# Designing a nanobody against a BrnT family toxin

The target was a BrnT family toxin from Sphingomonas: MEIEFDPAKRLLTLTDRRLDFLDAPRLFESRSLTVVDDRIDYGEERFVSYGFIDAIAIALVWTDREGVMRIISMRKMHIEEIQYVGLD

The starting nanobody, numbered sequentially rather than by an antibody scheme, was: QVQLVESGGGLVQTGDSLRLSCAASGRSASSYALGWFRQAPGKERELVAAISSSGVFTYYADFAKGRFTISRDNAKNMLYLRMSSLKPEDTAVYYCAALNLDDDYDYDDIKYYWGQGTQVTVSS

Predicted complex (target, then binder):
Amino acid sequence: MEIEFDPAKRLLTLTDRRLDFLDAPRLFESRSLTVVDDRIDYGEERFVSYGFIDAIAIALVWTDREGVMRIISMRKMHIEEIQYVGLD
Amino acid sequence: QVQLVESGGGLVQTGDSLRLSCAASGRSASSYALGWFRQAPGKERELVAAISSSGVFTYYADFAKGRFTISRDNAKNMLYLRMSSLKPEDTAVYYCAALNLDDDYDYDDIKYYWGQGTQVTVSS
């Protein structure tokens, strides 16, 4: 799986949340749920994927750019999201 | 609320070294990740290197690896970029930046505070 991202965003996410964009492909190695994020017109189609990396519940925001997954945001799921996706 | 002032730019020759400095001031200046960006005429601003608030984590763009070194001194609130083996393609305005994740749950964008920039010109 080929990914891309803003390197500054990766550094900040790693230091502030201890989550690494380079681990994003691992979210798809186990049970996951992907939905379209159409809350706002972003000028591109965005997706949110819910899954696990090292038993940590993760929400990953991304978009497809010509077959490359561009990682926009990576964070821990909120409790409401864990309940919604049924991954507890 | 952080202010950034760059210095150390100038005209140098291919192969030379140059050290850029950035003085950060304002409340909690030491708590920001800091970075150097550059912008050549007609091009988008691009990240050169970044360093975490603690100084433990660094990032370098591919063109900077092996030639440039980012460092910070939190006691003095200073950011540095040592550039060596300079090439004409390194010619650009270099900007100091303070970086923070915008803590908006829905966006998660980077909030930037920019310095005024310092010109680096590398002649052949």
């Amino acid at each position: 799986m080929e990914i891309e991202f803003d390197p500054a965003k990766r550094l900040l996410t790693l230091t502030d949340r201890r989550l690494d964009f380079l681990d994003a492909p691992r979210l798809f190695e186990s049970r996951s749920l992907t939905v379209v994020d159409d809350r706002i017109d972003y000028g591109e189609e965005r997706f949110v994927s819910y899954g696990f990396i090292d038993a940590i519940a993760i929400a990953l925001v991304w978009t497809d750019r010509e077959g490359v997954m561009r990682i926009i945001s990576m964070r821990k799921m909120h409790i409401e999201e864990i309940q919604y996706v049924g991954l507890d | 609320q952080v202010q950034l002032v760059e210095s150390g730019g100038g005209l140098v020759q291919t192969g030379d070294s140059l050290r850029l400095s950035c003085a950060a001031s304002g409340r909690s200046a030491s708590s920001y990740a800091l970075g150097w960006f550059r912008q050549a005429p007609g091009k988008e601003r691009e990240l050169v290197a970044a360093i975490s608030s603690s100084g433990v984590f660094t990032y370098y763009a591919d063109f900077a690896k092996g030639r440039f070194t980012i460092s910070r001194d939190n006691a003095k609130n200073m950011l540095y970029l040592r550039m060596s083996s300079l090439k004409p393609e390194d010619t650009a305005v270099y900007y100091c930046a303070a970086l923070n994740l915008d803590d908006d749950y829905d966006y998660d964008d980077i909030k930037y505070y920019w310095g005024q920039g310092t010109q680096v010109t590398v002649s052949s």

All structures and effects described here came from computational prediction and may not reflect real binding.

## CDR3 and the target's helical face

The first step, L101→R, replaced a CDR3 leucine that lay against the target's K9 and L12. It was predicted to diminish binding sharply, and no reliable bound arrangement emerged. Arginine probably traded a nonpolar contact for an unwelcome positive charge near K9.

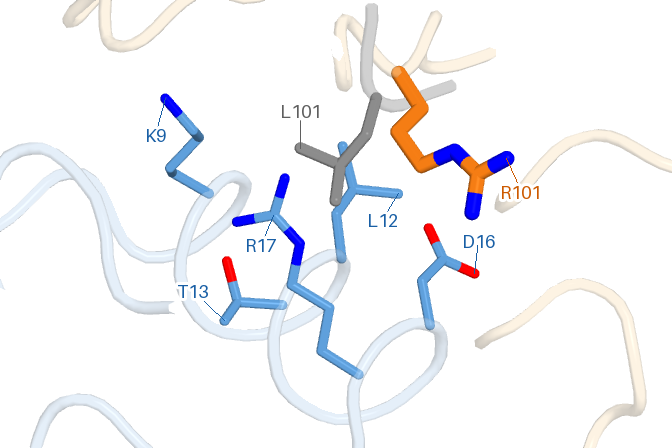
L101→R near target K9, L12 and R17, with the old side chain gray, the new one orange and target residues blue. In every panel, a dashed line is a polar contact in that particular model; only those that persist from model to model count as bonds in the text.

The next step combined L99→I, L101→Y and I110→V. All three original residues touched target L12; L101 also met K9, and I110 met A8 and K9. The combination was computed to be very unfavorable, leaving the binder's position uncertain. The new residues were still largely hydrophobic, so shape may have mattered, although no single substitution could be blamed.

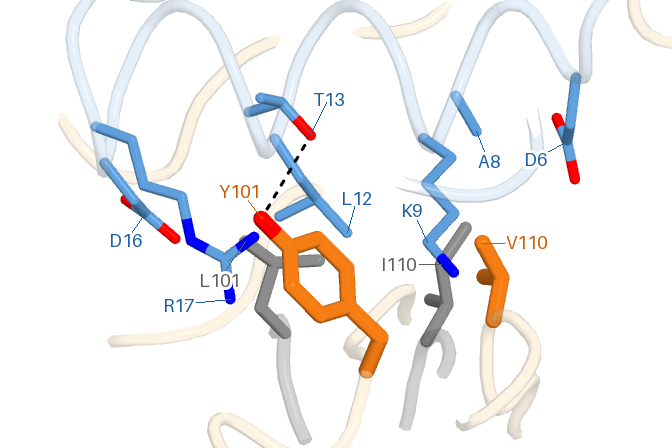
L101→Y and I110→V beside target A8, K9 and L12.

L101→E put a negative charge in place of the leucine contacting target K9 and L12. Binding was predicted to be severely impaired, and the complex could not be modelled reliably. Since both charges fared badly here, the position probably needed a nonpolar side chain against L12.

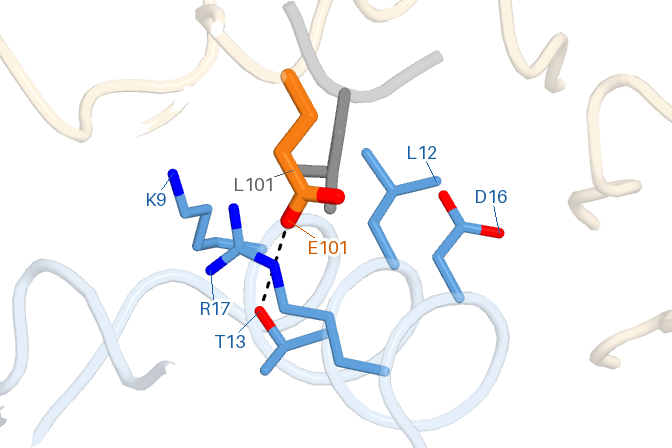
L101→E among target K9, L12, D16 and R17.

Binder D108 formed a salt bridge with target R17, hydrogen-bonded to S73, and met K9 through both packing and a backbone hydrogen bond. D108→Y was predicted to diminish binding greatly. No dependable pose was found, plausibly because a bulky, neutral ring could not replace a small carboxylate in this polar site.

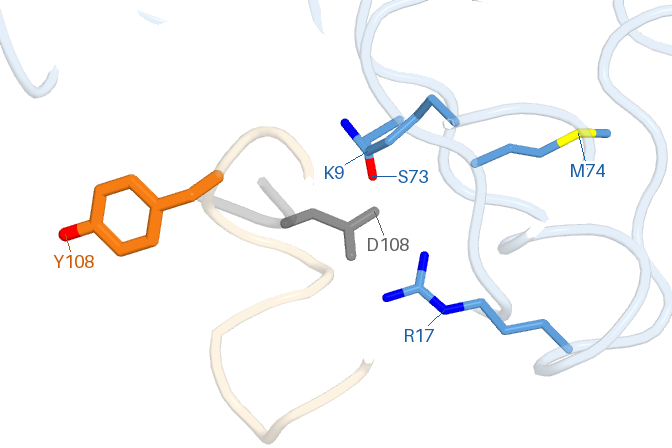
D108→Y overlaid on the parent's pose, with target K9, R17 and S73.

F57→W, L99→T and D106→F came together. In the parent sequence, F57 rested on target L14 and L99 on L12, while D106 had no consistent partner. The set was computed to be unfavorable and left the docking unresolved. Polar threonine may have suited L12 poorly, but either new aromatic residue could also have contributed.

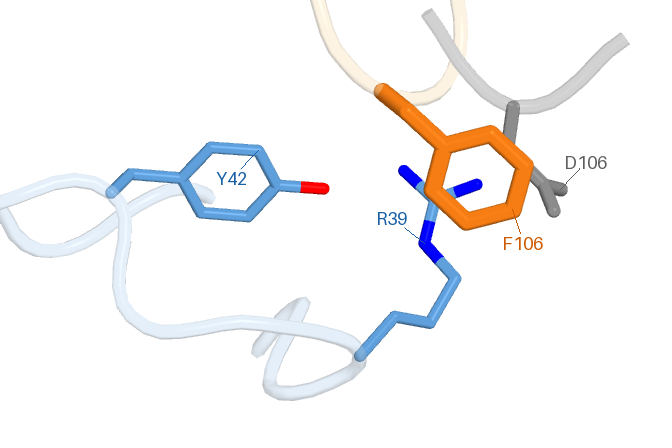
D106→F near target R39 and Y42.

L99→A shortened a side chain that leaned on target L12. This alone was predicted to impair binding greatly, and the binder had no well-defined placement. Alanine probably could not reach far enough to cover the target's leucine.

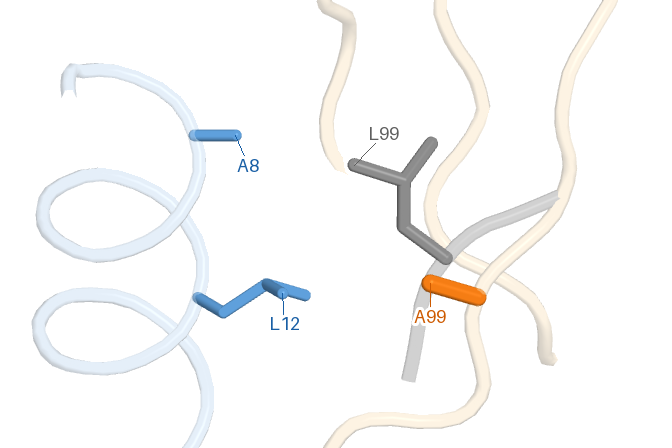
L99→A overlaid on the parent's pose, with target A8 and L12.

D108→Q returned to the aspartate that engaged target K9, R17 and S73. The substitution was predicted to diminish binding, though less than tyrosine had. Its pose was also uncertain. Glutamine can form hydrogen bonds but not a salt bridge, suggesting that the charge paired with R17 mattered.

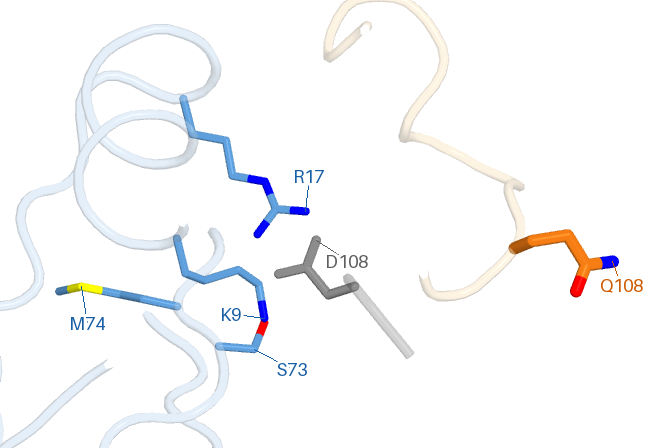
D108→Q overlaid on the parent's pose, with target K9, R17 and S73.

Another step joined F57→I, D108→K and I110→Q, altering the residues that met target L14, the R17 site and the A8, K9 and L12 patch, respectively. The computed effect was strongly unfavorable, with no trustworthy complex. Lysine beside R17 and a polar amide against L12 were both plausible causes, and their effects could not be separated.

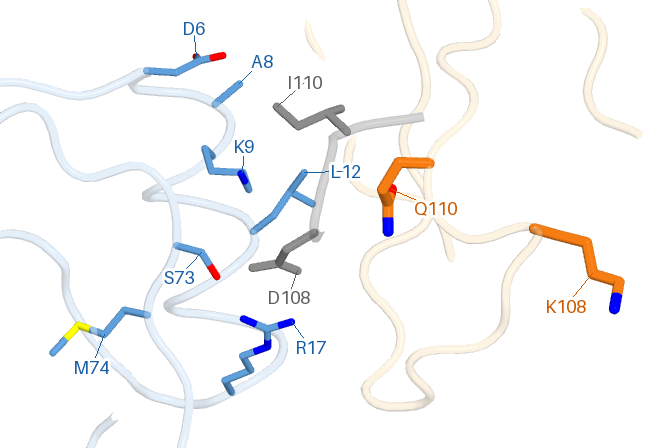
D108→K and I110→Q overlaid on the parent's pose, with target A8, K9, L12 and R17.

A50→P, D106→G and Y112→K changed residues with little direct involvement: A50 grazed target L11, Y112 grazed D6, and D106 made no lasting contact. Together they were predicted to impair binding severely, and no clear pose resulted. The old contacts did not explain this, although proline and glycine could have disturbed the binder's backbone.

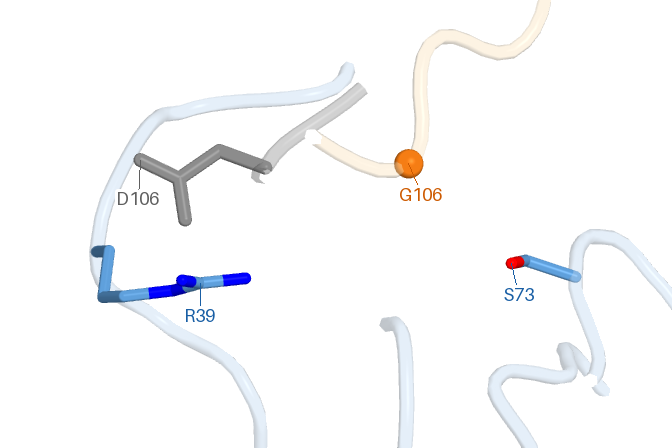
D106→G overlaid on the parent's pose, with target R39 and S73.

## The CDR2 aromatic residues

F57→Y added a hydroxyl to the ring resting on target L14. It was predicted to improve binding, and the variant became the parent sequence. Tyrosine kept the L14 contact without gaining a partner, so the contacts did not account for the benefit.

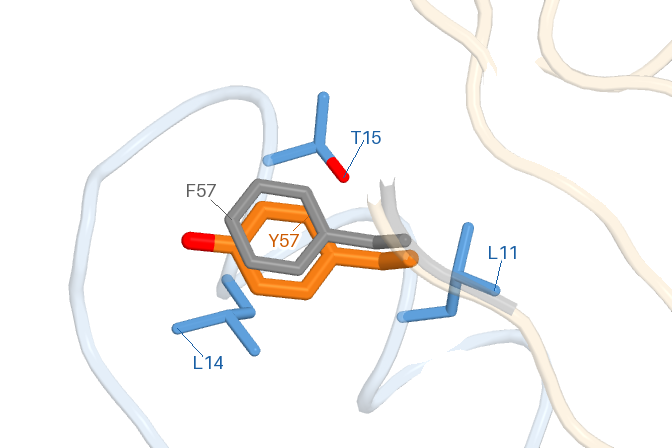
F57→Y beside target L11, L14 and T15.

Nearby, binder Y59 sat against target P7. Y59→M was computed to be unfavorable. Methionine reached R10 and L11 as well as P7; elsewhere, binder D106 gained contact with target V61 and R75, and Y107 made a backbone hydrogen bond to K9, while L101 lost touch with K9. The extra contacts did not pay, perhaps because a flat ring fitted proline better than a flexible chain did.

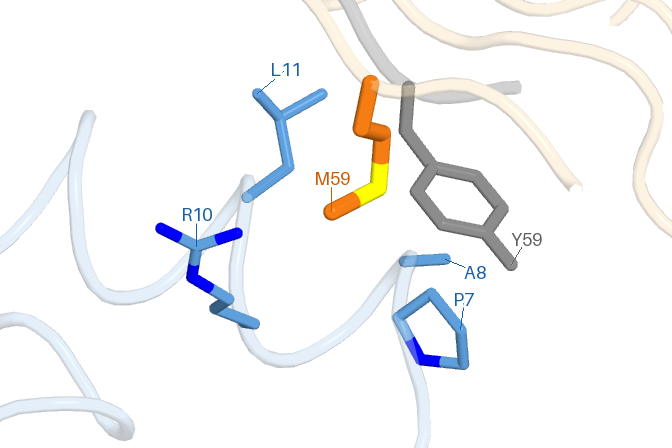
Y59→M with target P7, R10 and L11.

## The middle of CDR3 and the flanking contacts

Y105→N replaced a tyrosine linked to target R75 by a backbone hydrogen bond. The substitution was predicted to boost binding and was carried forward. Asparagine only brushed target I40, and binder L101 lost its K9 contact. However, binder D106 gained a backbone hydrogen bond to target S73, and Y107 gained one to K9 plus a hydrogen bond to D37. The smaller residue may have let its neighbors settle against the target.

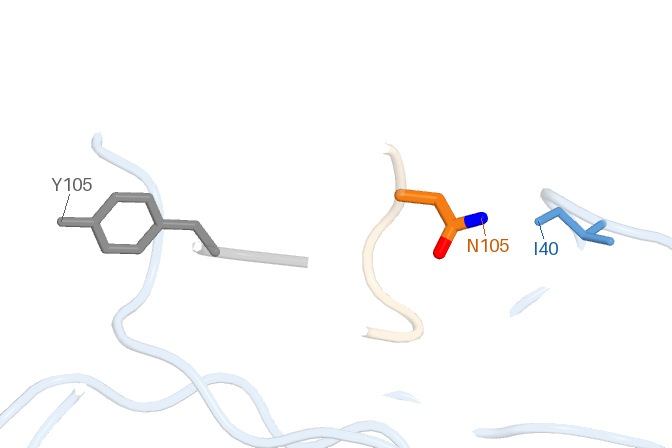
Y105→N near target I40, with the old binder overlaid on the new pose.

I51→V, S52→T and D106→Q were then made together. I51 skimmed target L11, and S52 contacted T15. D106 by now lay against R39, formed salt bridges with R39 and R75, and kept its backbone bond to S73, though it was close to the like-charged E81. Binding was predicted to diminish greatly, with no reliable pose. Loss of the salt bridges was a likely contributor, but the CDR2 substitutions could not be excluded.

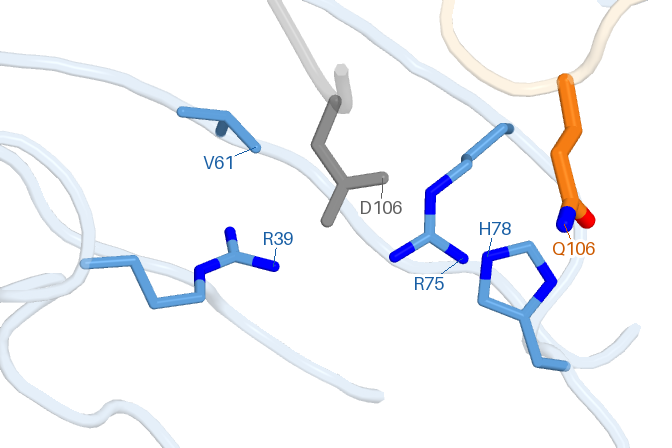
D106→Q overlaid on the parent's pose, with target R39, V61 and R75.

I110→F enlarged the side chain nestled against target A8, K9 and L12. It was computed to be highly unfavorable. The binder shifted, leaving phenylalanine without a stable partner. Binder S53, Y57 and Y59 picked up target D16, T15 and L11, respectively, but Y57 left L14, and the hydrogen bonds from D106 to S73 and Y107 to D37 disappeared. The ring was probably too large for the space isoleucine had filled.

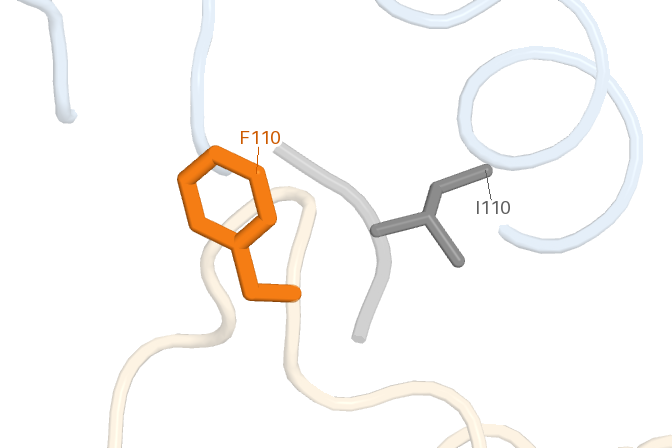
I110→F with the old binder overlaid on the new pose and no target residue near enough to draw.

S52→R exchanged a small CDR2 residue touching target T15 for a long, charged one. The predicted result was a large impairment of binding, and the pose became uncertain. There was probably too little room for arginine against the helix.

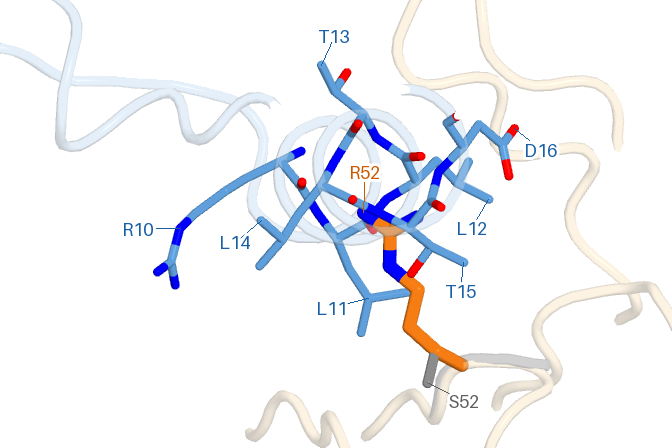
S52→R overlaid on the parent's pose, with target L11, L14, T15 and D16.

## Around the target's arginines

A33→G, S54→N and D103→E formed the next step. A33 lightly touched target L11 and L12, S54 had no regular partner, and D103 only just reached R17. The combination was predicted to improve binding and became the parent sequence.

E103 formed a salt bridge with target R17, despite approaching the negative D16. G33 still grazed L12, and N54 remained without a steady contact. Binder S52 and Y57 now also met target L11, and Y107 rested against D37. Glutamate's longer reach and the room left by glycine may both have helped, but neither was tested alone.

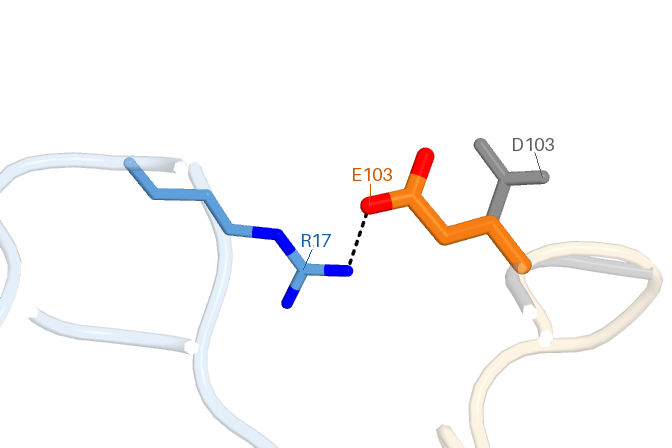
D103→E beside target R17.

D106→E lengthened the acidic residue that lay against target R39, paired with R39 and R75, and made a backbone hydrogen bond to S73. This was computed to be unfavorable. The salt bridges and backbone bond survived, but the close packing with R39 did not. Charge alone seemed insufficient, and the shorter aspartate probably fitted more snugly.

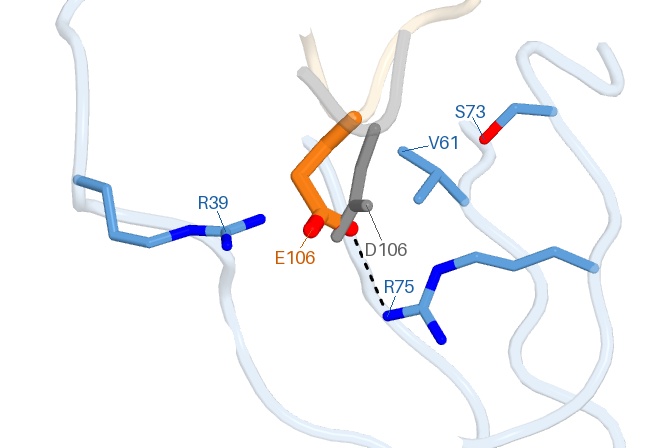
D106→E among target R39, S73 and R75.

N105→Y restored tyrosine where asparagine had no persistent contact. The reversal was predicted to diminish binding. Tyrosine regained the backbone bond to target R75 and touched H78, and binder D108 gained a hydrogen bond to S73, but binder Y107 lost its packing against D37 and I40. As with the forward substitution, position 105 appeared to matter through its effect on its neighbors.

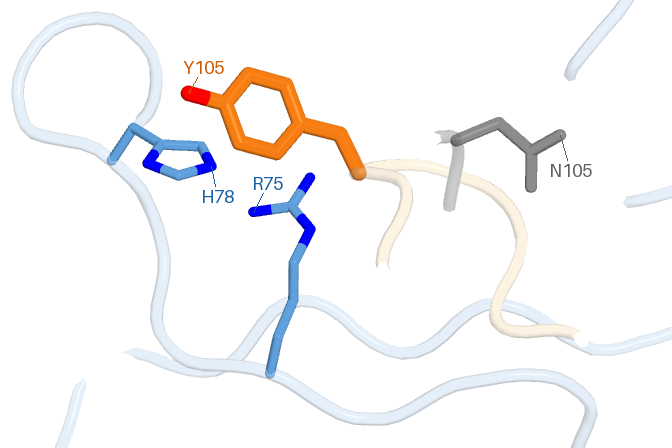
N105→Y near target R75 and H78, with the old binder overlaid on the new pose.

A29→V, N105→Y and D106→N were combined. Neither A29 nor N105 consistently touched the target, whereas D106 engaged R39, R75 and S73. The set was predicted to impair binding greatly and gave no dependable complex. Tyrosine 105 had already been unfavorable alone; neutralizing D106 may have added to the loss, and the role of valine was unknown.

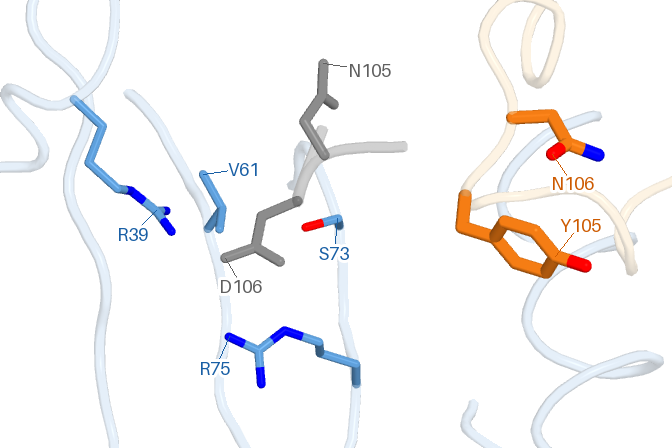
N105→Y and D106→N overlaid on the parent's pose, with target R39, S73 and R75.

## The interface as a whole

The best design carried A33→G, S54→N, F57→Y, D103→E and Y105→N. It was predicted to bind far better than the starting nanobody, with a confidently modelled interface.

Its sequence was: QVQLVESGGGLVQTGDSLRLSCAASGRSASSYGLGWFRQAPGKERELVAAISSNGVYTYYADFAKGRFTISRDNAKNMLYLRMSSLKPEDTAVYYCAALNLDEDNDYDDIKYYWGQGTQVTVSS

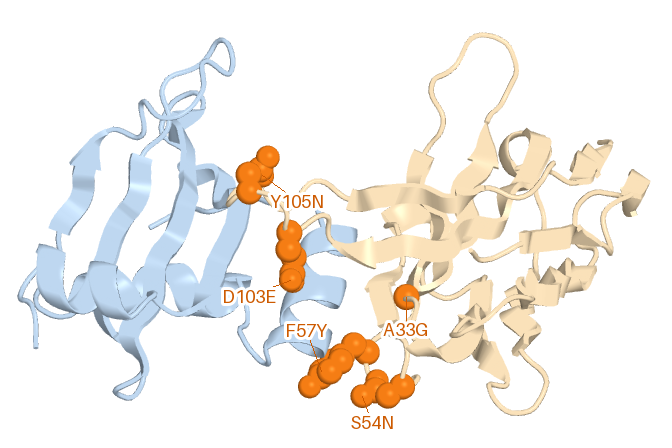
The final complex, with the target pale blue, the binder pale orange and side chains differing from the start as orange spheres.

On the target's helical face, the predictions favored closely fitted aliphatic side chains: binder L99, L101 and I110 around target L12, with I110 also covering A8 and K9. In CDR2 they favored a small residue at 52 against target L11 and T15, tyrosine at 57 against L11 and L14, and tyrosine at 59 against P7.

Toward the target's arginines, the predictions favored acidic residues of suitable length. Binder D108 and E103 paired with R17, although E103 was only tested with other substitutions, and D106 paired with R39 and R75. Asparagine was preferred to tyrosine at 105, apparently helping binder Y107 lie against target D37, I40, Y42, V61 and I72. Y107 itself was never varied.

The predictions argued against charge at binder position 101, truncation at 99, bulk at 52 or 110, methionine at 59, a longer acid at 106 and loss of the acid at 108. They favored keeping the hydrophobic fit and the charge pairs intact over simply adding contacts.